# Design review: a minibinder for a cupin type-2 domain-containing protein

The target is a cupin type-2 domain-containing protein from Pseudomonadota.

Target sequence: MALSADVRRVVTTIDRNDKAVVLFDGATPHKKVRPQTQTVSRLLWVTDQTPADLSGTADRAAIDIGIMPPRGGTVFRIVEFPPETPETSKLDPSTMHQSLGDGAPKRGLPPRHPAMHRTRTVDYAVVMAGEIDMLLDDSEIHLKAGDVLVQQGTNHAWVNRGTEPCRIAFILIDAKEP

Starting binder sequence: GGSSYDDEFDEAYGKFMKLAKEAVKKDPNFLAPDSPLYNPDSKDSDIVKEAREAMKAYQQFMI

Predicted structure:
Amino acid sequence: MALSADVRRVVTTIDRNDKAVVLFDGATPHKKVRPQTQTVSRLLWVTDQTPADLSGTADRAAIDIGIMPPRGGTVFRIVEFPPETPETSKLDPSTMHQSLGDGAPKRGLPPRHPAMHRTRTVDYAVVMAGEIDMLLDDSEIHLKAGDVLVQQGTNHAWVNRGTEPCRIAFILIDAKEP
Amino acid sequence: GGSSYDDEFDEAYGKFMKLAKEAVKKDPNFLAPDSPLYNPDSKDSDIVKEAREAMKAYQQFMI
């Protein structure tokens, strides 16, 4: 899998002598692989207030945190979505009928992907490599490397129906409910 | 696992997938908008109700 290569993370700071310096430069140590889905998550940085705190030398990604940013803060993460496996394809509405058998009763209504969800965030996202489908309530968007996205807390699901991993950089920004 | 968040995510996914396999046998439209989650006519199926609760829990871990 060509996209499981390390991500170089460079973080700069202002030292105690007011000099701009490199704080971290190397492969990010905050990589996680989900054992059941094989999704790869790399946490890059977290801010926990606005305006952000520029002080200190701590690695702000050295934290046990879920998807949501802290209140008033942000989370910067790179996620790799592998192609669907036989297990994950059972959740895909476009293939669900075939995997469950044609003899099962159906009311003729389109299924919803069970991973459909929303977060109370504004998300900036950049597709770094590969391709992926983003499912919305009544539509889908196909995204490829170089495409950019602003998501304003919308219900969605990510489905990689291709044959190669898709790598996306995400910045989630804490937001108010509309 | 690593963190408690990661363990909860893996457990939620596993629980949902197990229940979904059984729920779809009871209601082939389980994931449709008018499925038992959105259609009370299948109110007698506890497995479908449990699968929907597991689905909501799983969804909280998605980016």
């Amino acid at each position: 899998m060509a996209l499981s290569a390390d991500v170089r993370r460079v973080v700069t700071t202002i030292d105690r002598n007011d000099k701009a310096v490199v704080l971290f430069d190397g492969a990010t140590p905050h990589k996680k692989v989900r054992p059941q889905t094989q999704t790869v998550s790399r946490l890059l940085w977290v801010t926990d207030q606005t305006p952000a705190d520029l002080s200190g030398t701590a690695d702000r990604a050295a934290i046990d945190i879920g998807i949501m940013p802290p209140r008033g803060g942000t989370v910067f993460r790179i996620v790799e979505f592998p192609p669907e496996t036989p297990e994950t394809s059972k959740l895909d509405p476009s293939t669900m009928h075939q995997s469950l058998g044609d003899g099962a009763p159906k009311r003729g209504l389109p299924p919803r992907h069970p991973a459909m969800h929303r977060t109370r965030t504004v998300d900036y996202a950049v597709v770094m490599a590969g391709e992926i489908d983003m499912l919305l309530d009544d539509s889908e968007i196909h995204l490829k490397a170089g495409d950019v996205l602003v998501q304003q807390g919308t219900n969605h699901a990510w489905v990689n129906r291709g044959t190669e991993p898709c790598r996306i950089a995400f910045i989630l920004i804490d937001a108010k409910e509309p | 696992g690593g963190s408690s968040y990661d363990d909860e995510f893996d457990e939620a996914y596993g629980k949902f997938m197990k229940l979904a396999k059984e729920a779809v046998k009871k209601d082939p439209n389980f994931l449709a908008p008018d499925s038992p989650l959105y259609n009370p006519d299948s109110k007698d199926s506890d497995i479908v109700k449990e699968a929907r609760e597991a689905m909501k829990a799983y969804q909280q871990f998605m980016i």

All structures and binding effects described here come from computation, not measurement.

1. The predicted binding call for P33W with M62K is a loss against the starting design. Binder Pro33 originally rests on target Arg112, while binder Met62 lies against target Ala115 and His117. The variant cannot be placed reliably. Either tryptophan's bulk or lysine's charge could be responsible, and the start remains the working design.

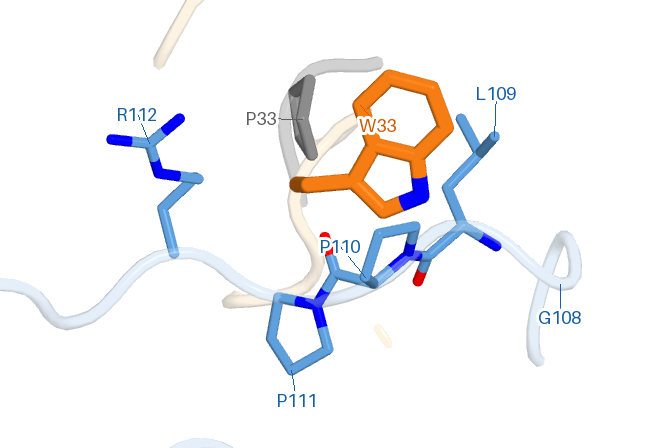
P33W, overlaid on the earlier pose near target Leu109 and Arg112, with the old side chain gray, the new one orange and target residues blue. Dashes in these pictures mark polar contacts in a single prediction; the description keeps to bonds found in a majority of the models.

2. I63T, applied to this binder, yields a looser predicted binder. The binder's terminal Ile63 sits among target Ile67, Phe81, Phe170 and Leu172. Threonine is smaller and brings a hydroxyl, which probably suits this hydrophobic pocket poorly. No dependable pose emerges, and isoleucine stays.

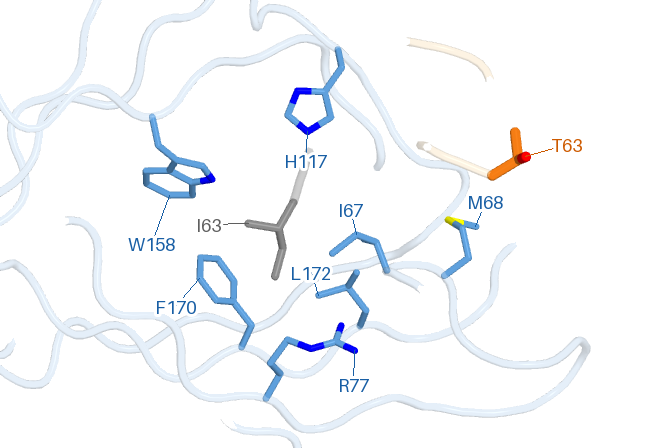
I63T, overlaid on the earlier pose among target Ile67, Trp158, Phe170 and Leu172.

3. The computed verdict on D6A is essentially unchanged binding. Asp6, in the binder's first helix, forms salt bridges with target Lys32 and Arg34, whereas alanine only grazes Arg34. The charge pairing appears dispensable, though small rearrangements elsewhere may compensate. The working design keeps Asp6.

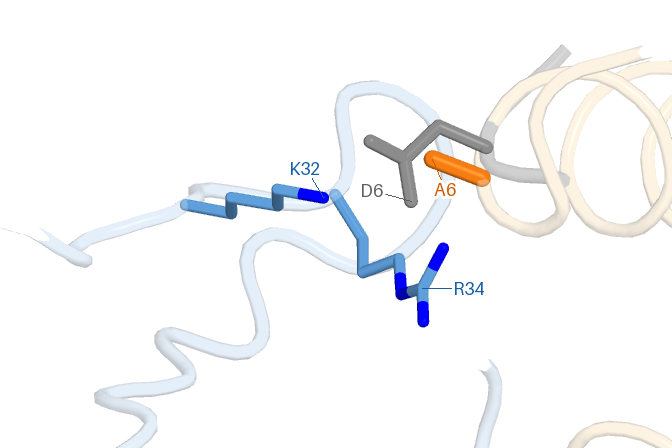
D6A beside target Lys32 and Arg34.

4. Predicted affinity with S3N and N29Y declines from the working design. Binder Ser3 hydrogen-bonds to target Lys32 and Asp64, and binder Asn29 to the backbone of target Arg107. Larger side chains may disrupt either arrangement, but the variant's placement is too uncertain to tell. Neither substitution is kept.

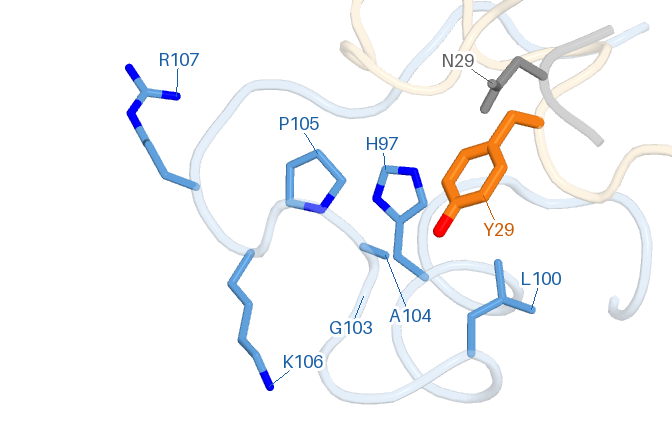
N29Y near target Leu100, Pro105 and Arg107.

5. The modelled binding call for A32V is a gain. This binder loop position trades contact with target Leu109 for Pro111, whose ring plausibly suits the larger nonpolar side chain. Other contacts appear, including binder Phe9 against target Thr37, but these also arise with D6A without benefit. Val32 enters the working design.

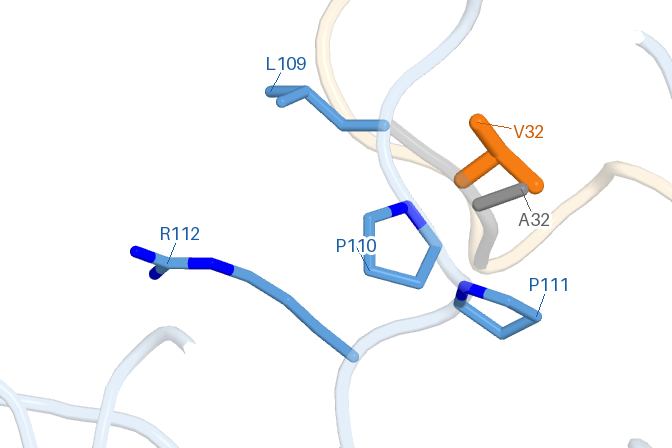
A32V beside target Leu109, Pro110, Pro111 and Arg112.

6. G2R and D6E together are expected to yield a looser binder. Binder Gly2 only brushes target Asp64, and arginine there finds no lasting partner. Binder Glu6 touches target Lys32 without the salt bridge that aspartate makes. Since D6A is tolerated, that missing bridge is an incomplete explanation. Both substitutions are dropped.

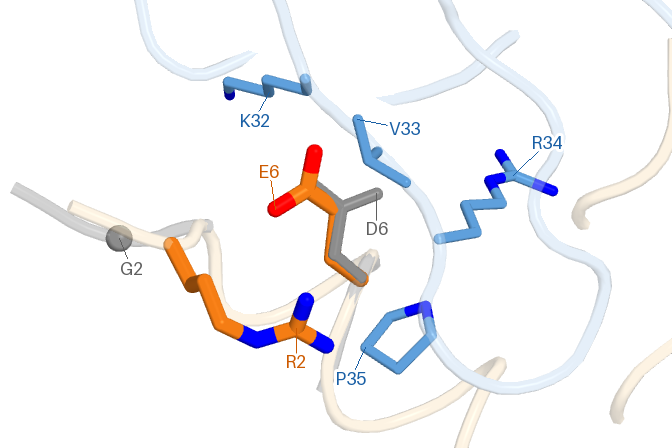
D6E and G2R, with target Lys32, Arg34 and Pro35.

7. The verdict on F16I, M17Y and L31H is greatly reduced predicted binding. Binder Phe16, Met17 and Leu31 all meet target Leu91, with Phe16 and Leu31 also covering target Pro114. Reshaping this nonpolar cluster and adding a polar histidine may spoil its fit, though no single substitution can be blamed. The design lacks a credible pose and is set aside.

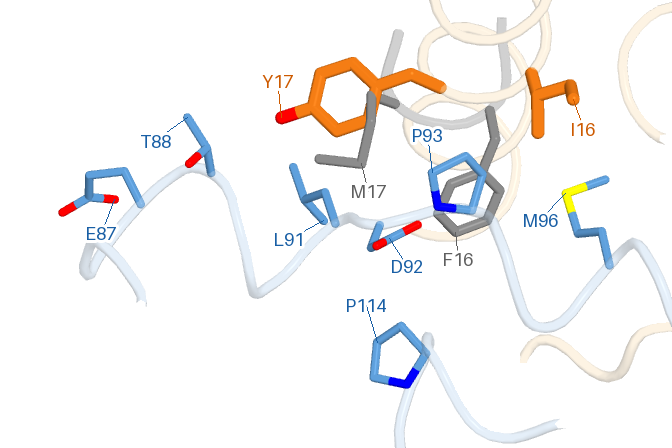
M17Y and F16I near target Glu87, Leu91 and Pro114.

8. With Y5R and F16T, computed affinity falls below that of the working design. Binder Tyr5 lies along the target loop from Asp64 to Gly66, and binder Phe16 spans target Leu91 and Pro114. Replacing these rings with charged or polar groups may cost packing, but the new contacts cannot be established. Both rings stay.

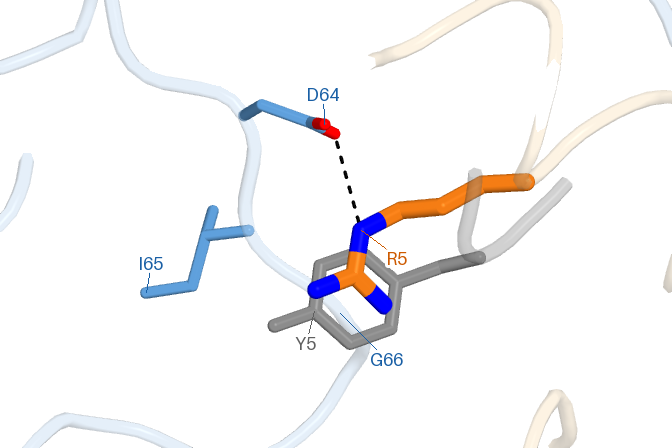
Y5R beside target Asp64, Ile65 and Gly66.

9. The predicted binding call for D10E is a gain. Asp10, in the binder's first helix, leans on target Pro35 and Gln36. Glutamate keeps the Pro35 contact and hydrogen-bonds to Gln36 through both side chain and backbone. The charge is the same, so the extra methylene probably helps by extending its reach. Glu10 is carried forward.

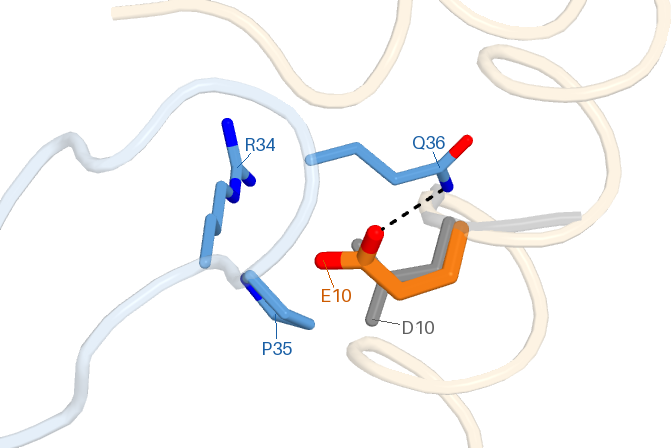
D10E beside target Arg34, Pro35 and Gln36.

10. I63V yields a binder modelled as roughly equivalent to the working design. Valine gives up target Val79 but retains the other pocket contacts, and its backbone still bonds to target His117, His156 and Trp158. Because similarly shaped threonine fares worse, nonpolar character seems to matter more here than exact size. Ile63 is retained.

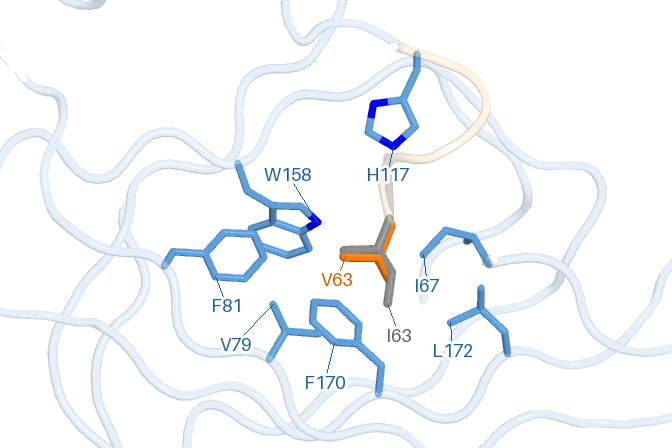
I63V among target Ile67, Val79, Phe81 and Phe170.

11. The computed verdict on V32A with M62L is improved binding. Binder Leu62 keeps methionine's contacts with target His117 and adds Ala115, while the restored binder Ala32 leaves target Pro111 and only skims Met96. Binder Tyr38 also settles against target Arg112, His113 and Pro114. Leucine is the likelier contributor, given the earlier preference for Val32, but it is not tested alone. Both substitutions join the working design.

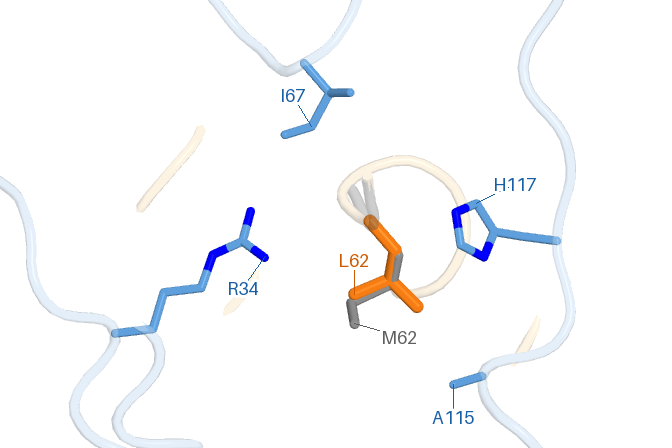
M62L beside target Ala115 and His117.

12. Expected affinity with D34R, Y38S and M55V declines sharply. Binder Asp34 has no stable target partner, but binder Tyr38 covers target Arg112 to Pro114, and binder Met55 also meets that proline. Shortening these two side chains may strip packing from the loop, although the charge reversal could also matter. No convincing pose results, and the working design stands.

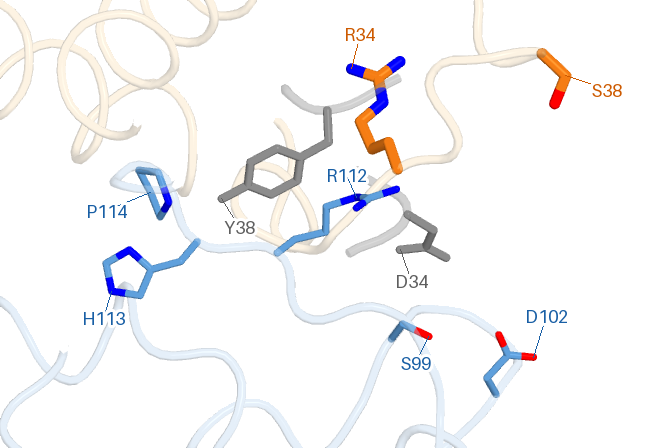
Y38S and D34R, overlaid on the earlier pose near target Arg112, His113 and Pro114.

13. The modelled binding call for Y13E is a large loss. Tyr13, in the binder's first helix, lies against target Gln36 and Thr37. Glutamate still touches Gln36 and hydrogen-bonds to Thr37, but the binder shifts, separating its Phe9 from target Thr37 and breaking its Glu10 backbone bond to target Gln36. A hydrogen bond apparently cannot replace the ring's broad surface, so Tyr13 stays.

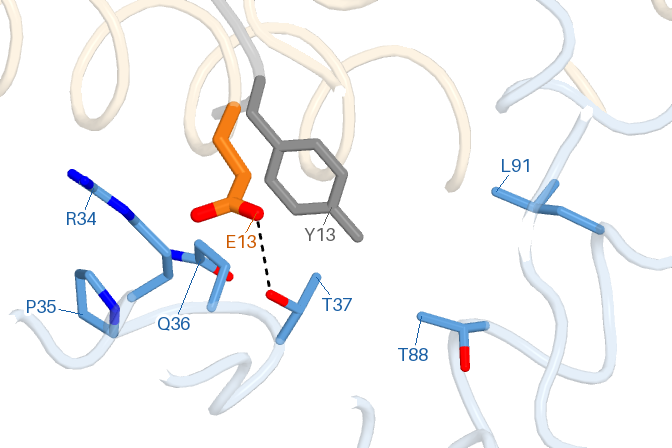
Y13E beside target Gln36 and Thr37.

14. E10K, Y38M and I63V, applied together, yield a much looser predicted binder with no well-defined pose. Lysine reverses the charge that sits beside target Gln36, and methionine removes the ring lying on target Arg112 to Pro114. Since I63V alone is tolerated, suspicion falls on those two changes, without distinguishing between them. None is adopted.

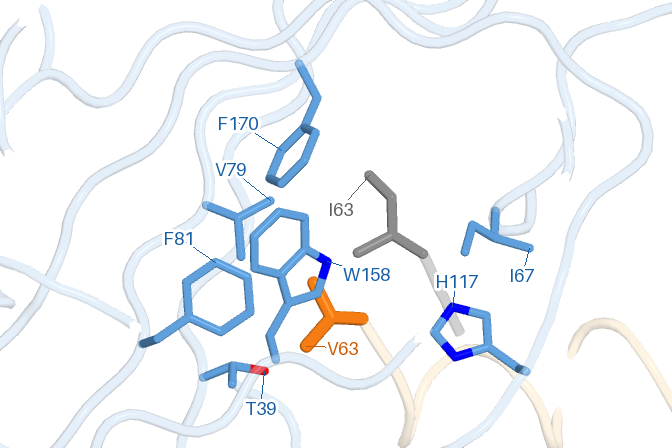
I63V among target Ile67, Phe81, Trp158 and Phe170.

15. The verdict on N29L with F61D is strongly reduced binding in the prediction. Binder Asn29 now scarcely reaches target Leu100, and binder Phe61 bonds to target Arg34 through its backbone, which aspartate could also do. These contacts do not explain the result, and the variant's placement is unresolved. Aspartate might destabilize the end of the binder's second helix. The pair is discarded.

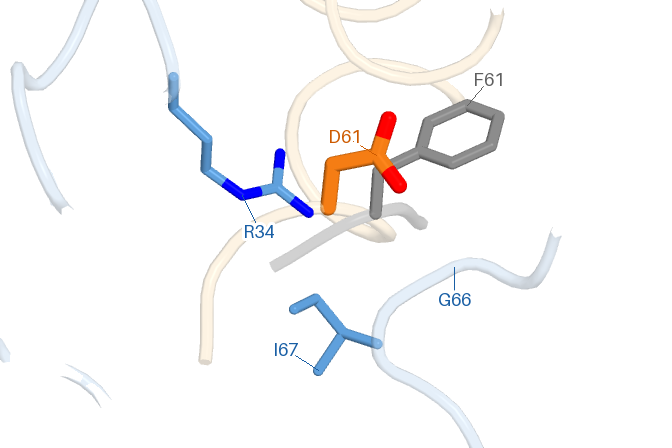
F61D near target Arg34, Gly66 and Ile67.

16. Predicted affinity with Y5D, D34N and Y58F improves over the working design. Binder Asp5 surrenders most of tyrosine's contact with target Asp64 to Gly66, while the backbones of binder Gly2 and Ser3 gain hydrogen bonds to target Asp64. The smaller residue may let the helix tip approach more closely. Binder Phe58 stays against target Pro114 without tyrosine's hydrogen bond, and binder position 34 remains unengaged. All three are carried forward, with their individual effects unknown.

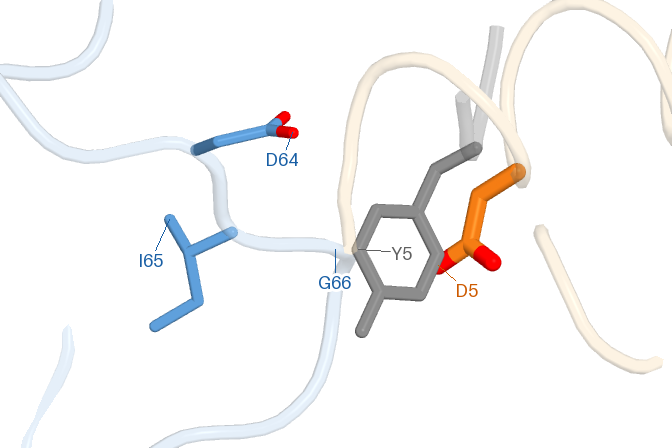
Y5D beside target Asp64, Ile65 and Gly66.

17. The computed binding call for G2N, E10T and L62H is a large loss. The substitutions affect binder Gly2 at target Asp64, binder Glu10 at target Gln36, and binder Leu62 at target Ala115 and His117. Threonine may be too short and histidine too polar, but without a trustworthy pose or separate variants the cause remains open. The working design is unchanged.

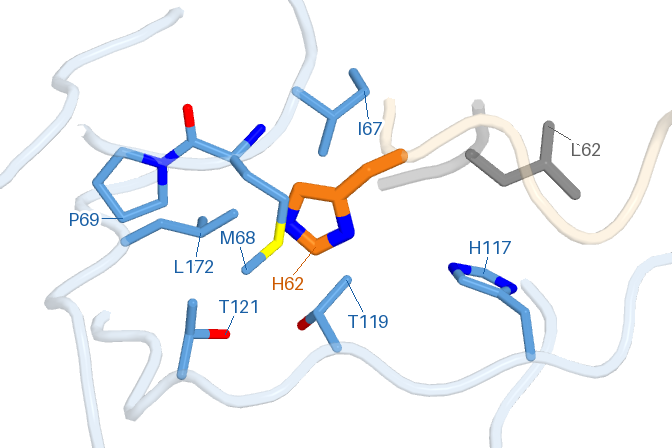
L62H, overlaid on the earlier pose near target Ile67, His117 and Thr119.

18. F9Y is predicted to yield a far looser binder. Binder Phe9 fits against target Arg34 and Thr37, whereas tyrosine retains only Arg34. Elsewhere, binder Ser3 loses its hydrogen bonds to target Asp64, and binder Tyr38 parts from target His113. The added hydroxyl may lack room or a partner, with effects that spread across the interface. Phe9 stays.

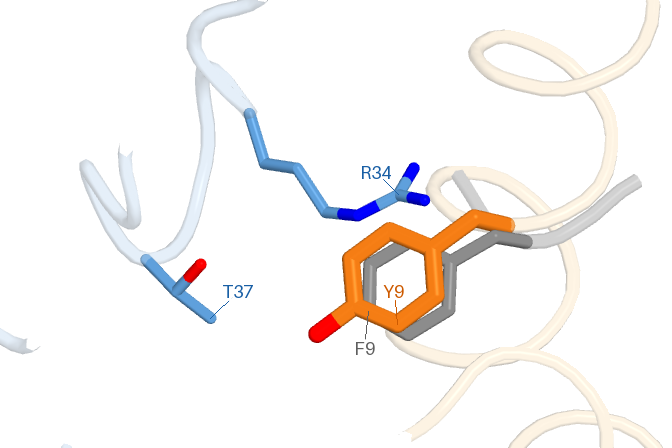
F9Y beside target Arg34 and Thr37.

Design 16 ranks best overall, with a confidently modelled interface and far better predicted binding than the start. It carries Y5D, D10E, D34N, Y58F and M62L, with position 32 back at alanine.

Final binder sequence: GGSSDDDEFEEAYGKFMKLAKEAVKKDPNFLAPNSPLYNPDSKDSDIVKEAREAMKAFQQFLI

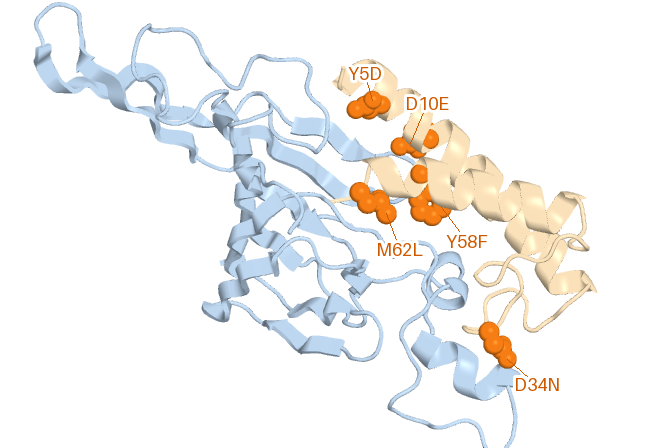
The final complex, with the target pale blue, the binder pale orange and side chains that differ from the start as orange spheres.

The predictions favor a first helix that presents Phe9, Glu10 and Tyr13 to the target stretch from Arg34 to Thr37, combining aromatic packing with a side chain long enough to hydrogen-bond to target Gln36. At the binder's C-terminus, they favor isoleucine or valine at position 63 for the hydrophobic pocket, with backbone hydrogen bonds to target His117, His156 and Trp158. Single substitutions support these side-chain preferences.

Less certainly, because the evidence comes from combined substitutions, they favor binder Leu62 against target Ala115 and His117, and nonpolar or aromatic residues at binder positions 16, 17, 31, 38, 55 and 58 around target Leu91 and Pro114. Binder Gly2 and Ser3 supply hydrogen bonds to target Asp64, while the binder's salt bridge at position 6 and ring at position 5 appear optional. The clearest things to avoid in the binder are an added hydroxyl at position 9, glutamate in place of the ring at 13, and polar threonine at 63.